Client: Which surface of the target, a BEN domain-containing protein from Dreissena polymorpha, does this antibody Fv cover?

The target: MKAIKRNGYKKHNPIKQPMVQSPISGNIVQRDTVAAIHESTEVTEKIVSEIIQYETRLPKALAKAMRAVFTRQQLAECSFKGGITTKGLPRLGLPVAERDTIIDVISRHFEVDKPVVEQKMRSALHRFYLMFK

The starting Fv: VH: EVQLQESGPSLVKPSQTLSLTCSVTGDSNSEFFLSWIRKFPGNKLEYMGYISSLGQTFYHPSLKSRISITRDTSKNQYYLQLNSVTTEDTATYYCARNTYAYWGQGTSVTVSS VL: DIVLTQSPATLSVTPGDSVSLSCRASQSVRHHLHWYQQKSHESPRLLIKYADFLASGIPSRFSGSGSGTDFTLSINSVETEDFGMYFCQQNYDDLLTFGGGTKLEIK

Predicted starting complex, target first:
Amino acid sequence: MKAIKRNGYKKHNPIKQPMVQSPISGNIVQRDTVAAIHESTEVTEKIVSEIIQYETRLPKALAKAMRAVFTRQQLAECSFKGGITTKGLPRLGLPVAERDTIIDVISRHFEVDKPVVEQKMRSALHRFYLMFK
Amino acid sequence: EVQLQESGPSLVKPSQTLSLTCSVTGDSNSEFFLSWIRKFPGNKLEYMGYISSLGQTFYHPSLKSRISITRDTSKNQYYLQLNSVTTEDTATYYCARNTYAYWGQGTSVTVSS
Amino acid sequence: DIVLTQSPATLSVTPGDSVSLSCRASQSVRHHLHWYQQKSHESPRLLIKYADFLASGIPSRFSGSGSGTDFTLSINSVETEDFGMYFCQQNYDDLLTFGGGTKLEIK
């Protein structure tokens, strides 16, 4: 599984790499996980801000941000928050940290309520599903 | 092109309510916030608050007991009320939108007996 | 409140000089720091957004830098129309705040 690389950013070698899938020890994982989460969120915010900086239309800016942050498979297959389909099958939600970061940056950039941005993100996911099927 | 224009009285007496209107033209989209900002003598800028597209308000804590921001989306107008004014409320008042890329021209308000 | 402290309060220069204006935040605002120019009897004009992105229509002699708590606005070769007030502003917090301003004046 390969994360989509961010365009226009220097890839920096961070002080620490995130601890991958460590569900247990709270002491060591908490320290490294907090540092890695904070850095990842800050980098994501900068990338999204760069991509949308000249956009004047929210739906276009939102779609650009989502394509820059999420994989094609995530856009085609994930729902906003995940859950169980009407047929009883599980469906993954978008990664929460990146999803909420996009909503926050778009909300600040366009000065629009986060629930409105969320509704537009749900609409964008439906369009991506149709485009990629 | 978005244009914003403030209007209202230029002189208000202490203890009265200051009422200002912001008229927005060139943009019919009501999804964006509208903010009020004032500039005091001496060039200090103070953010007063906003009204959101859902009608939710945020007010500067120091003004919260005396401020009201409202809107009429059918007229694309936004309103500021500031109760119980004093001479310290003398300022130029602005409305602004979209990360403050769009500012009104400002309206000067003097609070004096 | 996030306090933005601008320095110097006044900067006297001759046209053609290059200058730097400082803005420091009392806590991190990441890159959510914007710069405005206000000339006498005019409304504020957005110059720089997100610390280092030039706003539409702004001359390339203006540039911004910084992140977190320390930010700089630079003007390369000041022109006569550049004299006036300069403000930084943050929107990282719901309570937006402005710096106290730097007056750029002719020497």

Consultant: VL lies across two helices, around E45 to Q53 and R108 to H109, while VH covers the loop from E111 to D113 and its flanks. Every structure and binding outcome here is a computational prediction, not an assay result. Binder residues carry VH or VL, and unprefixed residues are the target's. Numbering is sequential along each chain.

Client: Do VH E31D and VL F53L make the Fv a weaker binder?

Consultant: Yes, predicted weaker, so the starting design remains the incumbent. VH E31 forms a salt bridge with K120, and VL F53 rests against E50 and Q53. Shorter side chains might lose that reach, but the variant cannot be placed reliably.

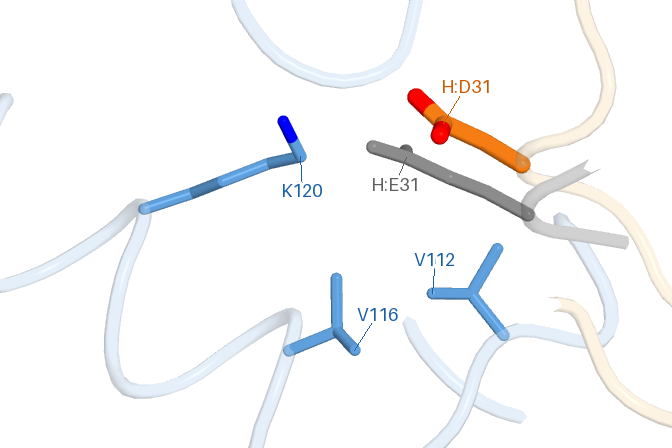
VH E31D, with the old side chain gray, the new one orange, and target V112, V116 and K120 blue. Only one of the repeated predictions is pictured each time, with dashes for its possible hydrogen bonds; the text counts only contacts that most of the models share.

Client: VH F33S with VL H32Y: good idea or bad idea for binding?

Consultant: Good idea; predicted affinity rises, and both edits carry forward. VH S33 trades broad aromatic packing for a hydrogen bond and packing at E111. VL Y32 hydrogen-bonds to E45 and R108, where histidine reaches only R108. The Fv shifts, losing bonds to D113 while VH E31 meets the backbone of T56 and L58. Neither edit earns sole credit.

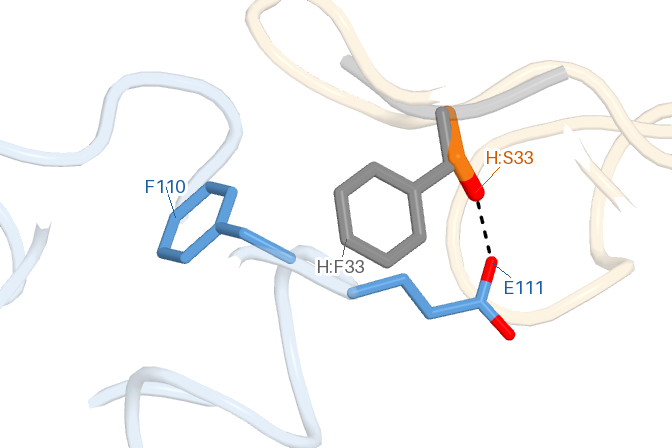
VH F33S near target F110 and E111, with the old binder laid onto the new pose.

Client: What happens to binding with VL S56A?

Consultant: Predicted binding stays about level, and the incumbent stands. Serine has no lasting contact and alanine only grazes Y54, suggesting a peripheral position.

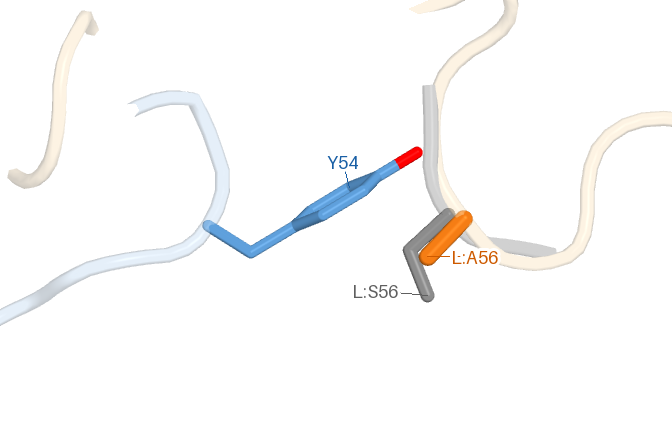
VL S56A near target Y54, with the old binder laid onto the new pose.

Client: Do VH T99R and VL A55E weaken binding?

Consultant: Yes, in the prediction. The CDR-H3 arginine leans on H109, which threonine only brushes, and the glutamate newly skims Y54. Hydrogen bonds from VL Y32 to R108 and VL K49 to Q53 disappear, perhaps outweighing those gains.

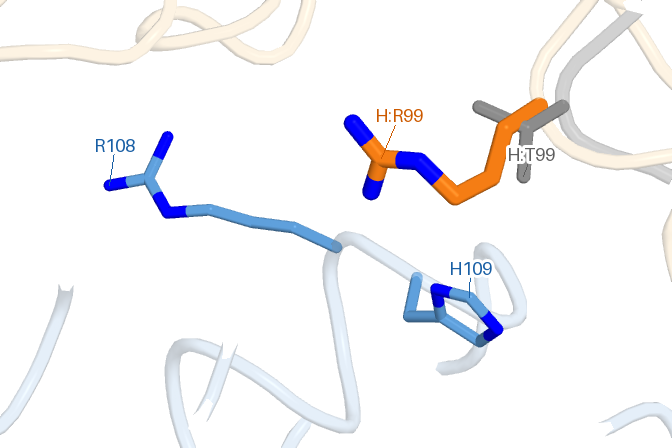
VH T99R near target R108 and H109.

Client: VH S52P with VL Y32P: good or bad idea?

Consultant: Bad; predicted binding drops sharply, and no dependable pose emerges. VH S52 hardly reaches E111, but VL Y32 engages E45 and R108. Proline cannot replace those bonds and may distort either loop.

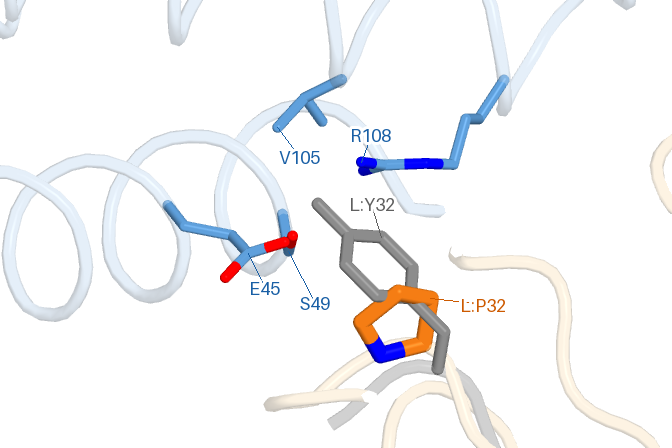
VL Y32P near target E45, S49, V105 and R108.

Client: What happens when the binder carries VH E31M?

Consultant: Binding is expected to deteriorate. Methionine lies against L58 but loses the hydrogen bonds to the T56 and L58 backbone. That stretch seems to prefer a polar acceptor in CDR-H1.

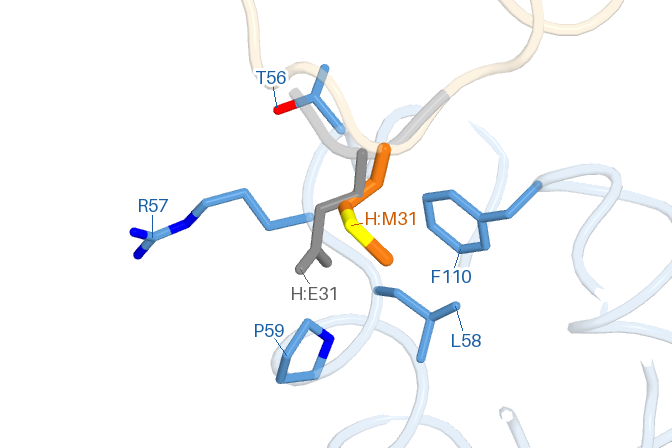
VH E31M near target T56, R57 and L58.

Client: Do VH E31R and VL A55T make a weaker binder?

Consultant: Yes, far weaker by prediction, with no trustworthy placement. VL A55 has no stable contact to lose. Arginine removes the carboxylate near L58 and might be repelled by R57, although the pairing leaves the blame uncertain.

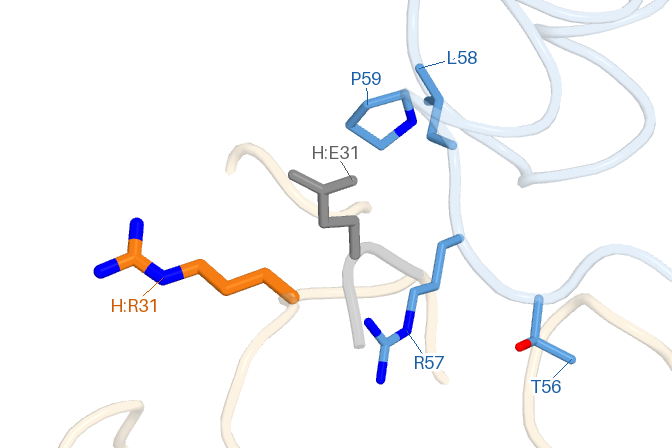
VH E31R near target T56, R57, L58 and P59.

Client: VH E31D, VH F32L and VH T99R together: good or bad idea?

Consultant: Good; computed affinity rises, making this the incumbent. In a shifted pose, VH D31 keeps both backbone bonds and adds packing against R57, L58 and F110. VH L32 holds T56 and F110 but releases H109. VH R99 bonds to the R108 backbone and pairs with E111, while VH N29 gains a bond to R57. The shorter CDR-H1 side chains may seat the loop closer, but no edit is isolated.

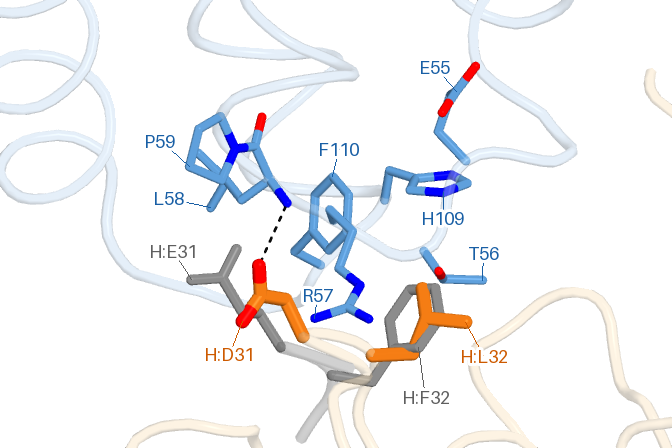
VH E31D and VH F32L near target T56, R57, L58 and F110.

Client: What happens with VL F53L alone?

Consultant: Predicted binding improves, and the edit is kept. Both side chains rest on E50, so the contacts do not explain the gain. The same edit belongs to an earlier losing pair, which suggests that its company matters.

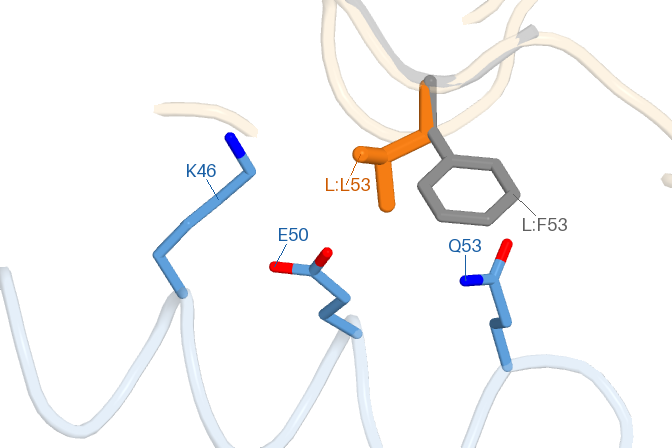
VL F53L near target K46, E50 and Q53, with the old binder laid onto the new pose.

Client: Do VH N29D and VL H31F weaken binding?

Consultant: Yes, as modelled. VH D29 preserves the contacts with R57. In CDR-L1, phenylalanine keeps E45 and K46 and reaches E42, but cannot make histidine's hydrogen bond to S49. VL R30 also loses its salt bridge with D104. These polar losses may be the cost.

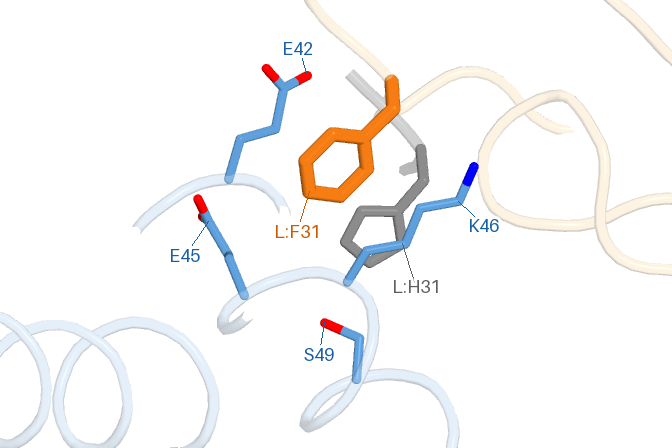
VL H31F near target E42, E45, K46 and S49.

Client: VL Y50L: good or bad idea?

Consultant: Bad; predicted binding drops. This CDR-L2 tyrosine spans K46 and S49, whereas leucine covers only S49. The helix face probably suits a broad ring.

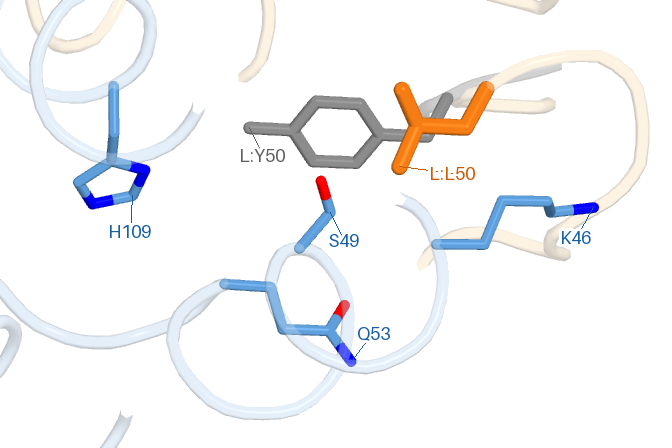
VL Y50L near target K46, S49, Q53 and H109.

Client: What happens with VH S28P and VL H31F?

Consultant: Modelled binding deteriorates greatly. Phenylalanine again exchanges S49 for E42, and the bridge to D104 goes again. Neither residue at VH 28 holds the target, so the contacts leave the size of the drop unexplained. Proline may strain CDR-H1.

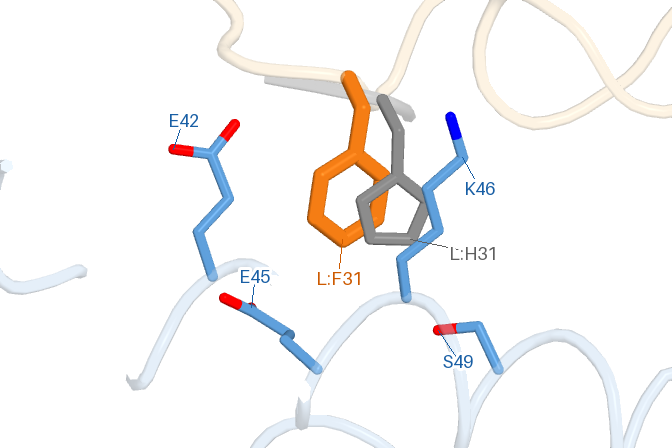
VL H31F beside target E42, E45, K46 and S49.

Client: Does VH L32N make a weaker binder?

Consultant: Yes, predicted to be much weaker. Leucine nestles against T56 and F110, while the similarly sized but polar asparagine only skims them, pointing to a need for hydrophobic packing. VL Y32 also loses its bond to R108.

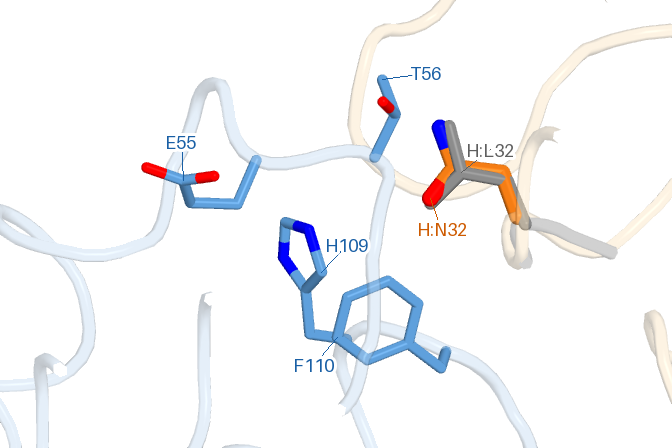
VH L32N near target E55, T56, H109 and F110.

Client: VH S30L, VL Y32E and VL L53D: good or bad idea?

Consultant: Bad; computed binding falls steeply, without a credible pose. VH S30 only brushes T56 and R57, but VL Y32 sits against E45 and VL L53 against E50. Acids at those two positions plausibly repel the glutamates.

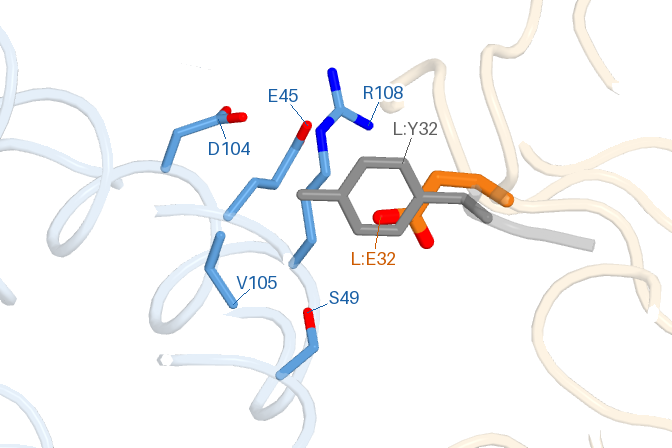
VL Y32E near target E45, D104 and R108.

Client: What happens with VL Y50S?

Consultant: Binding is predicted to deteriorate. Serine scarcely reaches K46 and S49, VL H31 loses its packing on S49, and VL Y32 loses its bond to R108. As with leucine, the missing ring seems to matter.

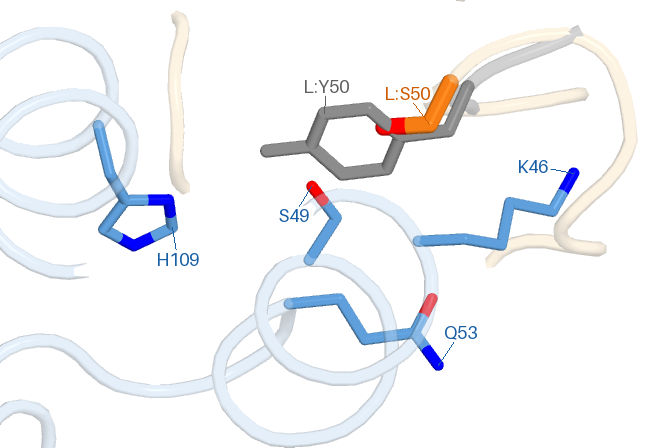
VL Y50S near target K46, S49, Q53 and H109.

Client: Do VH S52N and VL H31F weaken binding?

Consultant: No, predicted binding is about unchanged, and the incumbent stays. In CDR-H2, asparagine turns glancing contacts into a bond to the E111 backbone and packing against V112. That may offset the S49 and D104 contacts that again disappear with phenylalanine.

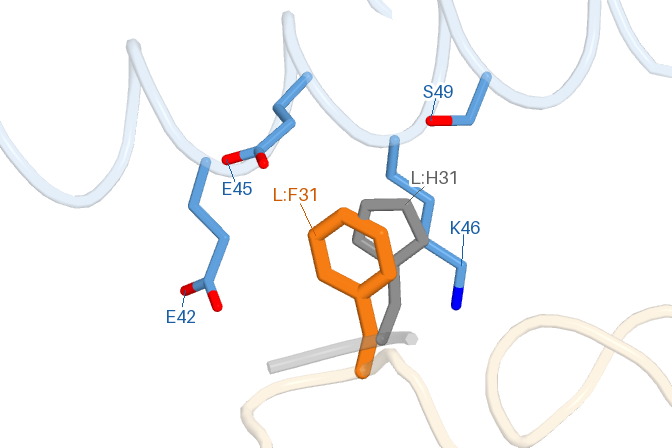
VL H31F alongside target E42, E45, K46 and S49.

Client: VH N29D with VH S52N: good or bad idea?

Consultant: Neither, really. Computed binding holds steady, and neither edit is kept. VH D29 holds R57 as asparagine does, and VH N52 again engages E111 and V112. Added contacts need not bring a net gain.

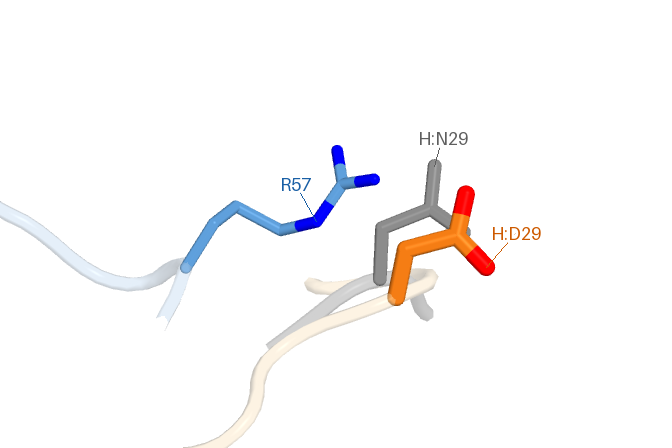
VH N29D near target R57.

Client: Which design comes out best overall?

Consultant: The incumbent, carrying VH E31D, VH F32L, VH F33S, VH T99R, VL H32Y and VL F53L. It is predicted to bind far better than the start, with moderate confidence in its interface.

Its sequence: VH: EVQLQESGPSLVKPSQTLSLTCSVTGDSNSDLSLSWIRKFPGNKLEYMGYISSLGQTFYHPSLKSRISITRDTSKNQYYLQLNSVTTEDTATYYCARNRYAYWGQGTSVTVSS VL: DIVLTQSPATLSVTPGDSVSLSCRASQSVRHYLHWYQQKSHESPRLLIKYADLLASGIPSRFSGSGSGTDFTLSINSVETEDFGMYFCQQNYDDLLTFGGGTKLEIK

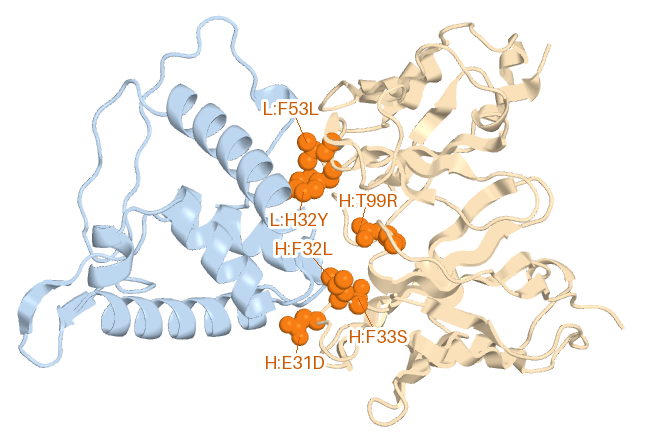
The final complex, with the target pale blue, the binder pale orange, and side chains that differ from the start as orange spheres.

Client: What does this target want from a binder?

Consultant: The predictions favor CDR-H1 seated against T56 to L58 and F110, with an acid at VH 31 and a hydrophobic side chain at VH 32. A small hydrogen-bonding residue at VH 33 suits E111. The case for VH R99 is less clear, since it appears in both a losing and a winning variant.

Along the helices, they favor tyrosine at VL 32 linking E45 and R108, histidine at VL 31 bonding to S49, tyrosine at VL 50 over K46 and S49, and leucine at VL 53 against E50. VL R30 complements E45 and D104, and VL D52 complements K46.

They disfavor methionine at VH 31, asparagine at VH 32 and smaller residues at VL 50. On the less direct evidence of combined edits, they also argue against arginine at VH 31, prolines in these loops, and acids facing E45 or E50.